User: The target is a lipocalin-like protein from Chitinophaga, and the binder is an 87-residue minibinder.
Target sequence: MKITRALTFLAGIALFAACSKDDDQPPTDVAISGKWNMVAQYRTYTDNGTKDTVHYAVDVNYWIFEPNEGKIFQMKNAQPDTVFYKLIDGNTKVVTAVDDEFIFQADTLSILSLENNQMKLEGNYTTPYQFKVIYQFGK
Starting binder sequence: MSFEEILEVIEEVLEYISDFEFDDERIEITLDNGYKITFSRYYNDDNRIINIRLSPPDGSPEGINYIAPLNPESLIEVLEEIEEEIE

Computed backbone of the complex, before any changes:
């Protein structure tokens, strides 16, 4: 049996829900769980305002949030990795790290939006350069 | 994909190529309108991912990278998207 999937780049077409009710939204810790394809990274260098964009084909870069273990499985451009995560600051931020004490390679990402099929995370970095990244995900 | 297979796809999809430059690590295409397209493998060992960077003709450091599986169909899809982007 052949599984025919169009190899597509997500064009970033997102139609806003015309009508939504807040009581249909799951809690953040439930809503963030599962597989998210990274569609794009939008990077802005704070010193000079330069912008850099990366687009990802489907299944090239994705994160699978496993809430029971507090881990994210990441496929990072054909390289698998696993990190620990937790939600902080009233579930408005995701912290990731390579260890379960969140000491090494810790990264704190603000949840800018989280819907059934779209998520945006924001990272702000100062080393080696000052820049901001918007991580755009889809389901 | 071999280097030769990548070049064949490039020549089949892209129109108005004014220059080719290449070495062991990358292929750089310059189009008649001044845009540059740079192909580089994302990982050295058993690479299955390609990075394709579209650079504007005005020397701006801003560009767009496309990260895709290294195969003919994905390469064609990226190049067709690039053609739409620069029109």
């Amino acid at each position: 049996m052949k599984i025919t999937r169009a190899l597509t780049f997500l064009a970033g077409i997102a139609l806003f829900a015309a009508c939504s009710k807040d009581d249909d939204q799951p809690p953040t810790d439930v809503a963030i769980s599962g597989k998210w394809n990274m569609v794009a990274q939008y990077r802005t260098y704070t010193d000079n305002g330069t912008k850099d964009t990366v687009h990802y084909a489907v299944d090239v870069n994705y994160w699978i949030f496993e809430p029971n273990e507090g881990k994210i499985f990441q496929m990072k451009n054909a390289q698998p990795d696993t990190v620990f995560y937790k939600l902080i600051d009233g579930n408005t931020k995701v912290v990731t790290a390579v260890d379960d004490e969140f000491i090494f390679q810790a990264d704190t990402l603000s949840i800018l939006s989280l819907e059934n099929n779209q998520m945006k995370l924001e990272g702000n970095y100062t080393t080696p350069y000052q820049f901001k990244v918007i991580y755009q995900f889809g389901k | 994909m071999s280097f030769e297979e990548i070049l064949e796809v490039i020549e089949e999809v892209l129109e108005y190529i004014s220059d080719f430059e290449f070495d062991d690590e990358r292929i750089e295409i310059t189009l008649d309108n001044g845009y540059k397209i740079t192909f580089s493998r994302y990982y050295n060992d058993d690479n299955r991912i390609i990075n394709i960077r579209l650079s504007p003709p005005d020397g701006s450091p801003e560009g767009i990278n496309y990260i895709a599986p290294l195969n003919p169909e994905s390469l064609i899809e990226v190049l067709e998207e690039i053609e739409e982007e620069i029109e």
Where on the target does the binder sit?

Model: It sits mainly along the target strand running from G49 to Y56, with A57 and V60 just beyond it and the stretch M75 to P80 alongside. The binder's strand 5 lies against that target strand: binder G63, N65 and I67 pair with it backbone to backbone. Binder I49 and P69 touch target V60, binder Y42 meets target N77, and binder R53 forms a salt bridge with target D52. The complexes are modelled and the binding outcomes are predicted from them; nothing here is a measurement. Each step is compared with the reference, meaning the best design so far.

User: Step one is P69Y+E73I, in strand 5 and helix 2 of the binder. How does it alter the interaction with the target?

Model: The interaction is predicted to be diminished. P69 rests on target V60. Y69 gains contacts with D59 and A78, plus a side-chain H-bond to the backbone of D59. But the pose shifts: binder G63 loses its backbone pairing with T53, and I49 loses V60. Residue 73 touches nothing steadily either way. Perhaps the bulky tyrosine gains locally at the expense of the rest. The reference stays the starting design.

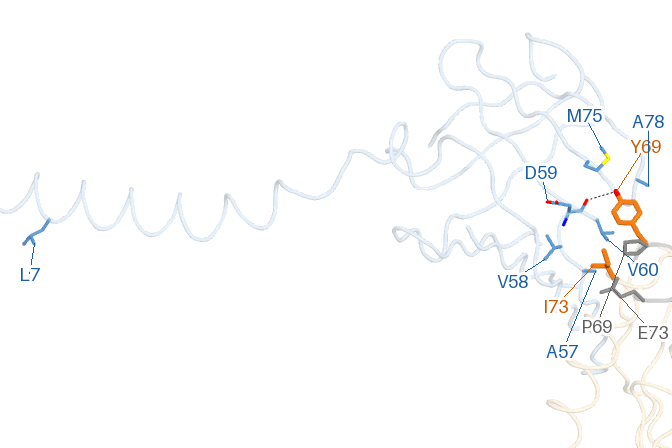
P69Y+E73I, with the old side chains in gray, the new ones in orange and target residues including D59, V60 and A78 in blue. Dashes in these pictures mark polar contacts in a single prediction; the text goes by what most predictions agree on, which may be fewer bonds.

User: Next, Y42R+I64S, in strands 3 and 5. Does it raise, lower or preserve binding?

Model: It lowers it, by a wide margin in the prediction. Y42 packs against target N77 and H-bonds to it, while I64 only grazes T53 and H55. The variant yields no reliable pose, so its new contacts can't be read. Arginine lacks tyrosine's ring, and serine is smaller and more polar than isoleucine; either could be the problem. The reference is unchanged.

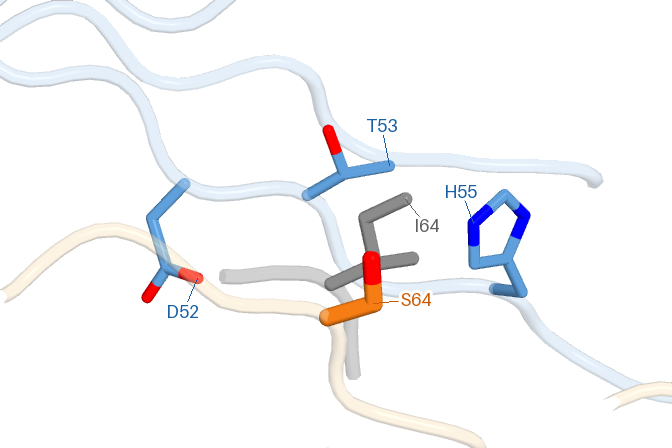
I64S beside target D52, T53 and H55.

User: Now G63F+E81G, in strand 5 and helix 2. Is this variant predicted to bind the target more strongly?

Model: Yes, it appears to bind more strongly, and it becomes the reference. G63 offers only a backbone pairing with target T53. F63 pairs with both K51 and T53, and its ring packs on T50 and D52. Nearby, binder P61 gains a backbone bond to K51, and N65's side chain now bonds to D52 and to the backbone of T53; E62 loses a bond to K51's backbone. Residue 81 has no steady contact before or after. The likely reason is the added aromatic surface where glycine had no side chain, though the two swaps weren't separated.

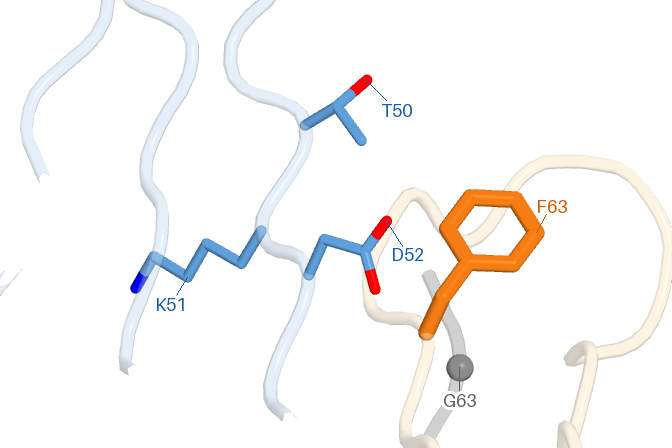
G63F beside target T50, K51 and D52.

User: Hey, Y66D+I67T, neighbors in strand 5: good idea or bad idea for binding?

Model: Bad idea; predicted binding drops sharply. In the reference, Y66 packs on target H55, and I67 covers V54, Y56, V60 and N77 while its backbone pairs with H55 and A57. With both swaps, no trustworthy pose emerges. Aspartate gives up the ring and threonine is smaller than isoleucine, so lost contact surface is a fair guess. The reference holds.

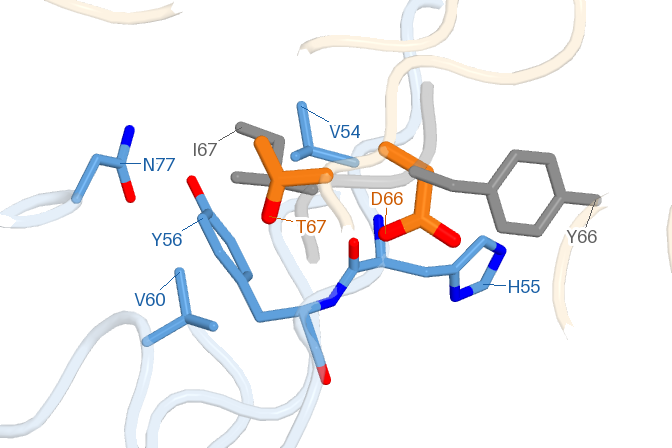
Y66D+I67T laid onto the earlier pose, near target V54, H55, Y56, V60 and N77.

User: Can I49V+I67S, in strands 4 and 5, be regarded as beneficial for engagement of the target?

Model: No, it is predicted to be strongly detrimental. I49 sits against target V60, and I67 has the broad contacts just described. The model finds no dependable pose for the variant. Serine is much smaller than isoleucine and probably leaves part of that surface uncovered; valine trims I49 only a little. The pair can't be untangled, and the reference stays.

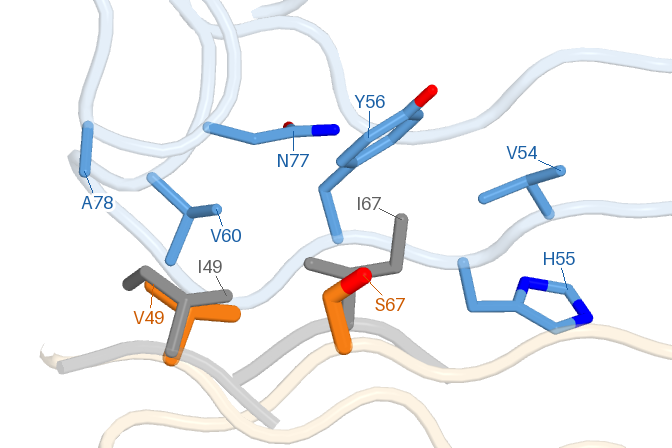
I49V+I67S laid onto the earlier pose, near target V54, H55, Y56, V60, N77 and A78.

User: How does N44D+I64V, in strands 3 and 5, alter the interaction?

Model: It leaves the interaction essentially unaltered, as predicted. N44's side chain H-bonds to the backbone of target A78; D44 merely packs on A78. Residue 64 grazes T53 and H55 as either isoleucine or valine. Both swaps keep similar size, which may be why little changes, and the lost H-bond leaves no visible mark on the outcome. With no gain, the reference is kept.

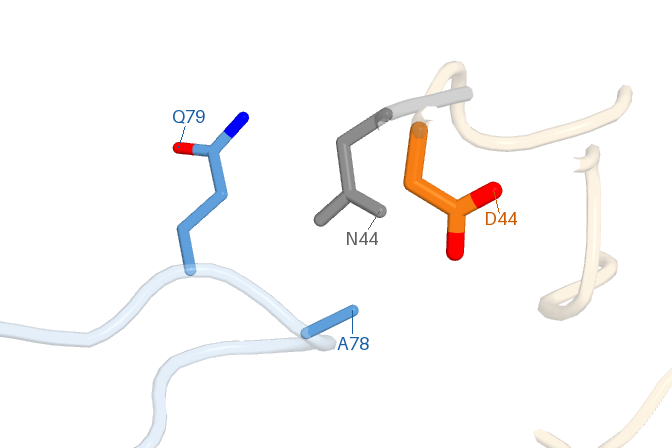
N44D beside target A78 and Q79.

User: Then F63L+A68G, both in strand 5. Does it raise, lower or preserve binding?

Model: It lowers it, and the predicted loss is large. F63 packs on target T50 and D52 and pairs with K51 and T53 through its backbone; A68 makes only light contact with A57 and V60. The variant has no reliable pose. Leucine is greasy but not aromatic, so the missing ring is a plausible cause, with glycine's part unknown. The reference remains.

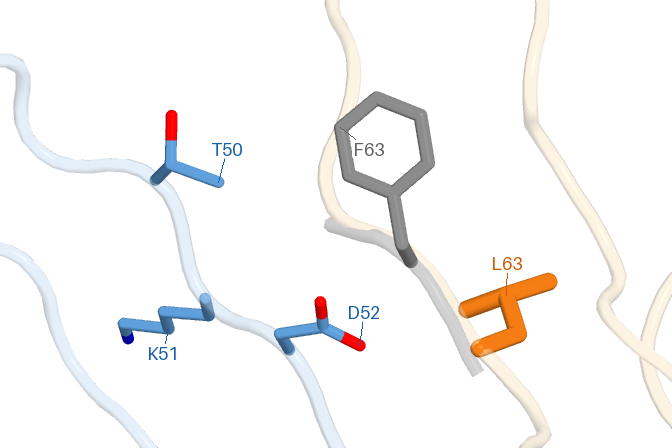
F63L laid onto the earlier pose, near target T50, K51 and D52.

User: Is the N44V+E62Y variant, in strands 3 and 5, predicted to bind more strongly?

Model: No, it appears to bind more weakly. V44 packs on target A78 and Q79 but loses N44's H-bond to A78's backbone. Y62 still packs on K51, as E62 does, and binder I49 even picks up A78. So the contacts explain the drop only in part. One inference is that K51, being positive, prefers glutamate's negative charge to a neutral tyrosine. The reference doesn't move.

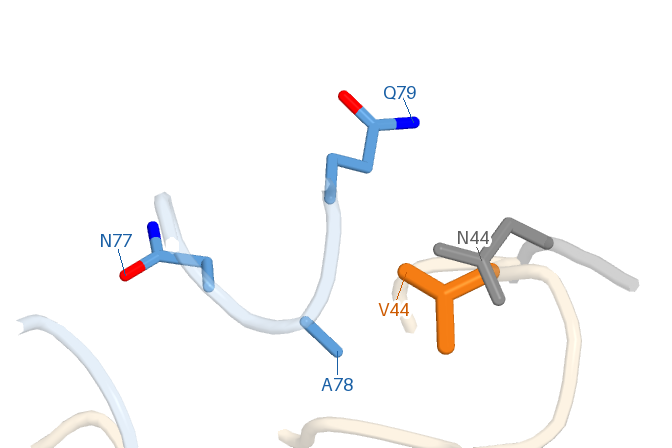
N44V, with the old binder laid onto the new pose, near target N77, A78 and Q79.

User: Hey, P61K+I67V, in the loop before strand 5 and in the strand itself: good idea or bad?

Model: Good idea; predicted affinity rises, and this is the new reference. P61 has just a backbone bond to target K51. K61 keeps it, packs on T50 and adds a side-chain H-bond to the backbone of N48. V67 keeps the backbone pairing with H55 and A57 and still touches Y56 and V60, but gives up V54 and N77. Lysine's long, polar side chain probably supplies the benefit, though no variant isolates it.

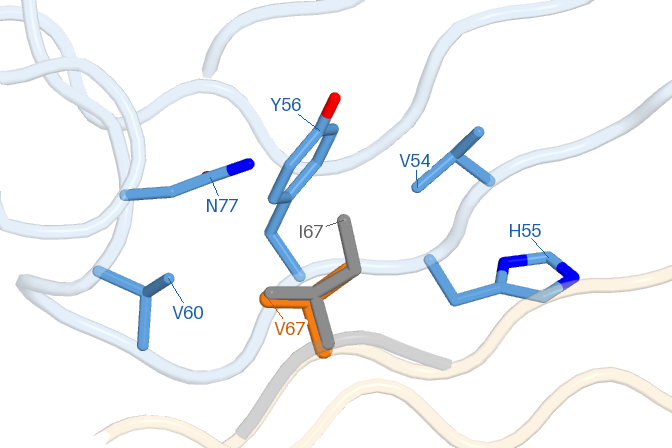
I67V beside target V54, H55, Y56, V60 and N77.

User: Can Y66L+V67T, in strand 5, be regarded as beneficial?

Model: No, the prediction is that it is severely detrimental. Y66 packs on target H55, and V67 touches Y56 and V60. No firm pose comes out for the variant. Threonine is close to valine in size, so losing the aromatic ring at 66 may matter more, but that remains a guess. The reference stands.

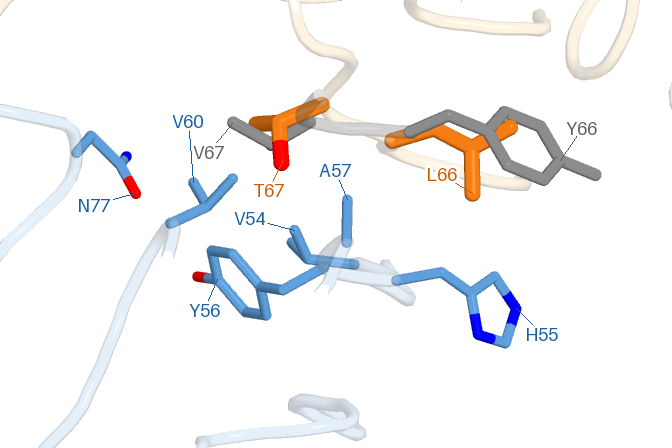
Y66L+V67T laid onto the earlier pose, near target V54, H55, Y56, A57, V60 and N77.

User: How does Y66D+A68R, also in strand 5, alter the interaction?

Model: The interaction is greatly diminished in the prediction. Y66's contact with target H55 and A68's light touch on A57 and V60 give way to a model without a credible pose. Aspartate again removes the ring, and arginine puts a large charged group beside small, greasy residues. Either may hurt. The reference is retained.

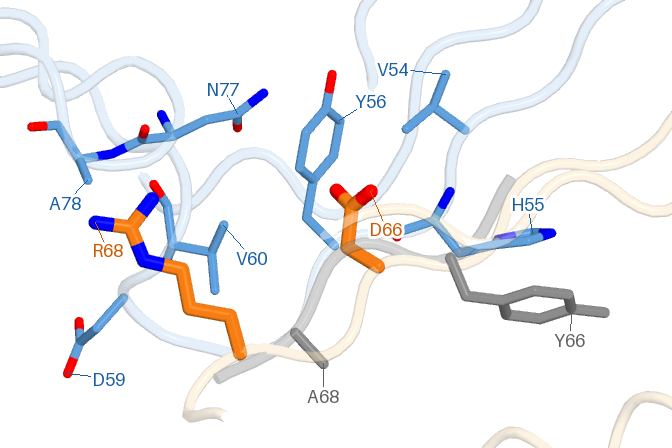
Y66D+A68R laid onto the earlier pose, near target V54, H55, Y56, D59, V60, N77 and A78.

User: A68E+P69K, at the far end of strand 5: does it raise, lower or preserve binding?

Model: It lowers it, again by a large predicted margin. A68 lies lightly against target A57 and V60, and P69 packs on V60. The swapped version gives no pose worth reading. Two charged side chains replace two uncharged ones next to greasy V60, an unfavorable match on polarity. The reference carries on.

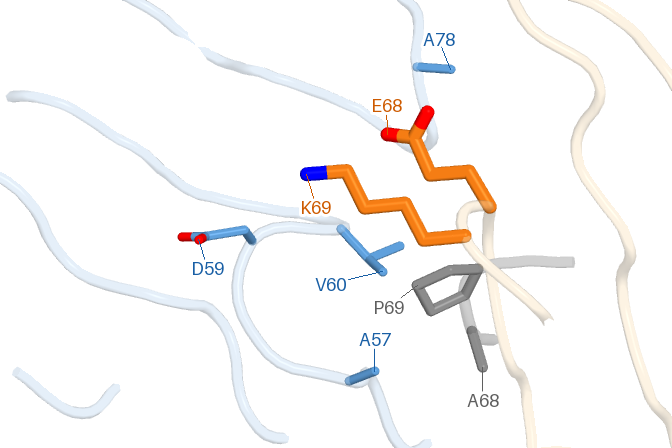
A68E+P69K laid onto the earlier pose, near target A57, D59, V60 and A78.

User: Is K61L+F63L, in the loop and strand 5, predicted to bind more strongly?

Model: No, it appears to bind far more weakly. Here the pose is readable. Both residues keep their backbone bonds, to target K51 and, for residue 63, T53 too. What goes is side-chain contact: K61's with N48 and T50, F63's with T50 and D52. Binder N44 also loses A78's backbone, while I49 gains A78. Leucine has neither lysine's polar end nor phenylalanine's ring, which may be the cost. The reference stays put.

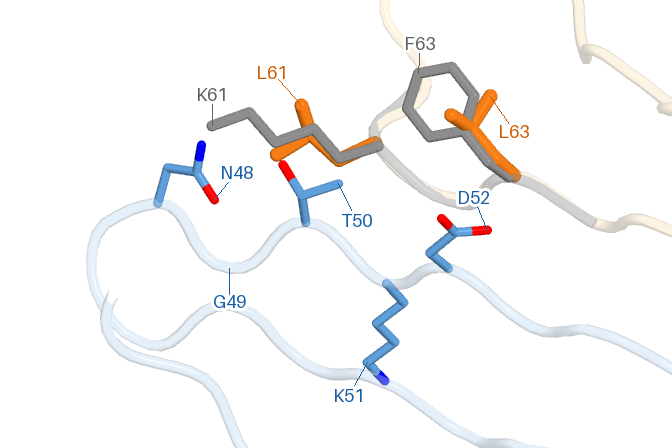
F63L+K61L beside target N48, G49, T50, K51 and D52.

User: Hey, E62D+F63Y, side by side in strand 5: good idea or bad idea?

Model: Bad idea; predicted binding drops. D62 trades E62's packing on target K51 for an H-bond to K51's backbone. Y63 keeps the backbone pairing with T53 but loses K51 and the packing on T50 and D52. Elsewhere, binder R53 loses its salt bridge to D52, and N44 and K61 lose their H-bonds to the backbones of A78 and N48. Aspartate's shorter reach or tyrosine's added polarity could be responsible. No change to the reference.

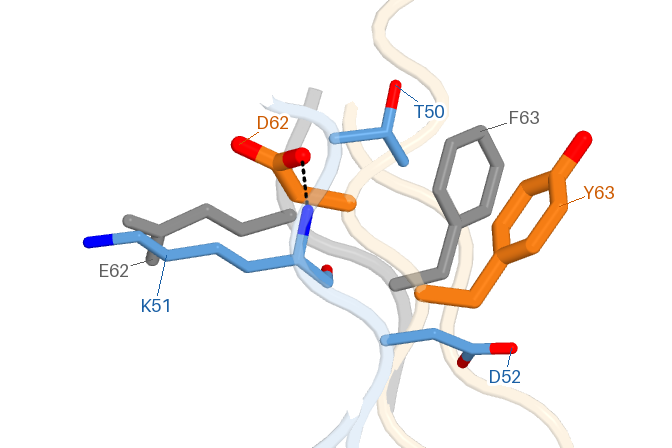
E62D+F63Y, with the old binder laid onto the new pose, near target T50, K51 and D52.

User: Can F63Y+N65Y, in strand 5, be regarded as beneficial for engagement?

Model: No, it is predicted to be highly detrimental. The binder lands in a different pose, where Y63 has no steady contact and Y65 packs on target T127. That abandons N65's side-chain bonds to D52 and T53's backbone, its packing on V54, and its backbone pairing with T53 and H55. Tyrosine is much bulkier than asparagine and may not fit there. The reference survives.

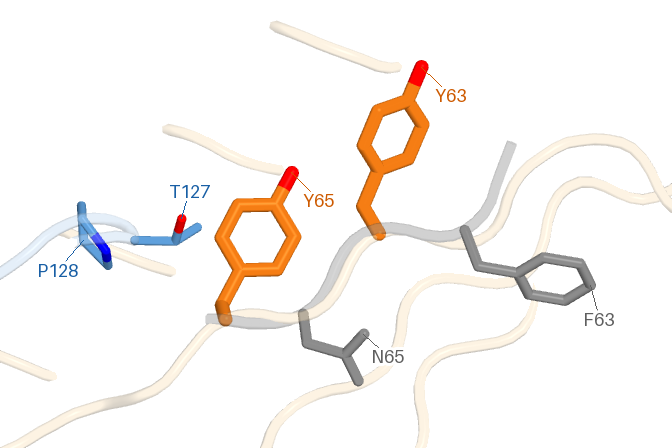
F63Y+N65Y, with the old binder laid onto the new pose, near target T127 and P128.

User: How does R53N+N65Y, in strands 4 and 5, alter the interaction?

Model: It is predicted to diminish the interaction heavily. R53 holds target D52 in a salt bridge, and N65 bonds to the same residue. The variant has no settled pose. Asparagine is neutral, so it can't replace that salt bridge, and tyrosine is again the bulkier side chain at 65. The shares of blame are unknown, and the reference is kept.

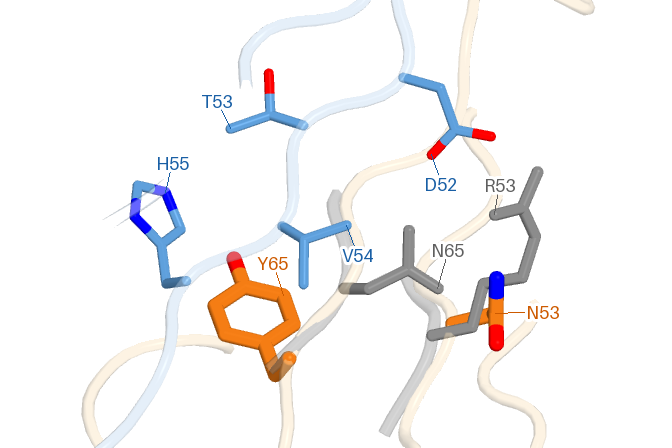
R53N+N65Y laid onto the earlier pose, near target D52, T53, V54 and H55.

User: D46N+V67Q, in a loop and strand 5: does it raise, lower or preserve binding?

Model: It raises it, according to the prediction, and becomes the reference. Q67 keeps the backbone pairing with target H55 and A57, packs on V54 and Y56, and adds a side-chain H-bond to N77, letting go of V60. Residue 46 has no steady contact in either form, though neighboring binder N47 now packs on A78. Glutamine is both long and polar, which plausibly suits N77; D46N's contribution is unclear.

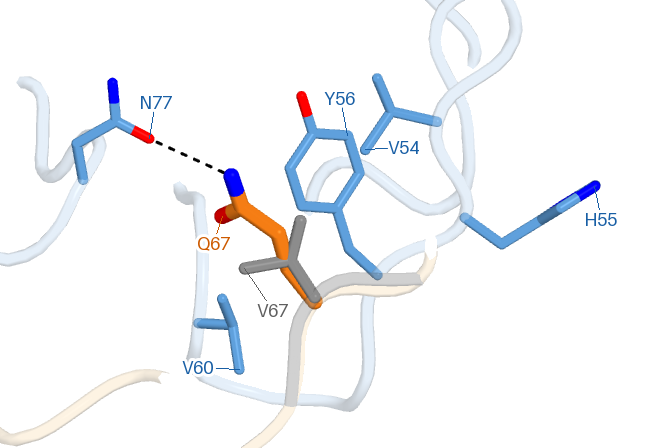
V67Q beside target V54, H55, Y56, V60 and N77.

User: Is I49V+F63I, in strands 4 and 5, predicted to bind the target more strongly?

Model: No, it appears to bind much more weakly. I49 packs on target V60 and A78, and F63 on T50 and D52. The model offers no confident arrangement for the variant. Isoleucine is greasy but has no ring, a likely weakness at 63, while valine is slightly smaller at 49. The reference remains the D46N+V67Q design.

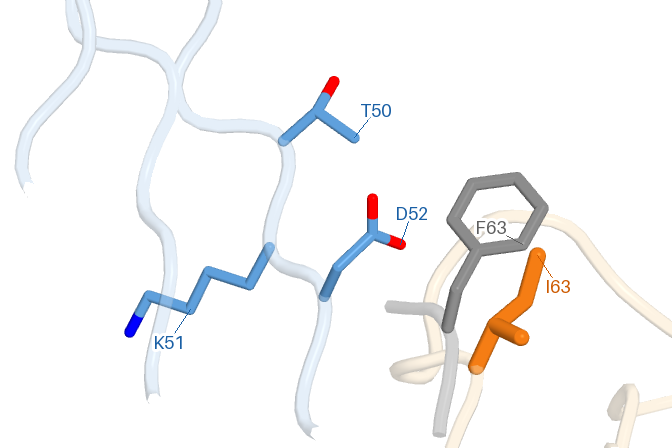
F63I beside target T50, K51 and D52.

User: So which design comes out best overall?

Model: That same reference, predicted to bind far better than the start. It carries D46N, P61K, G63F, I67Q and E81G.
Final binder sequence: MSFEEILEVIEEVLEYISDFEFDDERIEITLDNGYKITFSRYYNDNNRIINIRLSPPDGSKEFINYQAPLNPESLIEVLEGIEEEIE

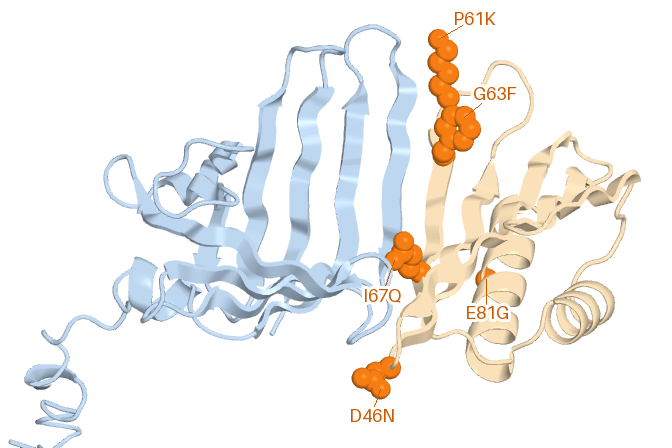
The whole final complex, with the target in pale blue, the binder in pale orange and the changed side chains as orange spheres.

User: What does this target want from a binder?

Model: The predictions favor a binder strand paired along target K51 to A57, with side chains matched to each neighbor. Position 63 favors phenylalanine over T50 and D52; leucine, isoleucine and tyrosine all appear in weaker variants. Position 65 favors asparagine, which bonds to D52 and T53, and bulky tyrosine is best avoided. Position 66 favors tyrosine against H55, not aspartate or leucine. Position 67 accepts isoleucine or valine, but glutamine, reaching N77, looks best; serine and threonine appear only in losing pairs.

Around that core, lysine at 61 suits N48 and T50, glutamate at 62 suits positively charged K51, and arginine at 53 suits negatively charged D52. Near V60, keep isoleucine at 49, alanine at 68 and proline at 69, and avoid adding charge at 68 or 69. Tyrosine at 42 is worth keeping against N77, though only one step tests it. Position 44 seems more forgiving, since aspartate there costs little.

Every step changes two residues at once, so these are leanings drawn from pairs, not verdicts on single swaps.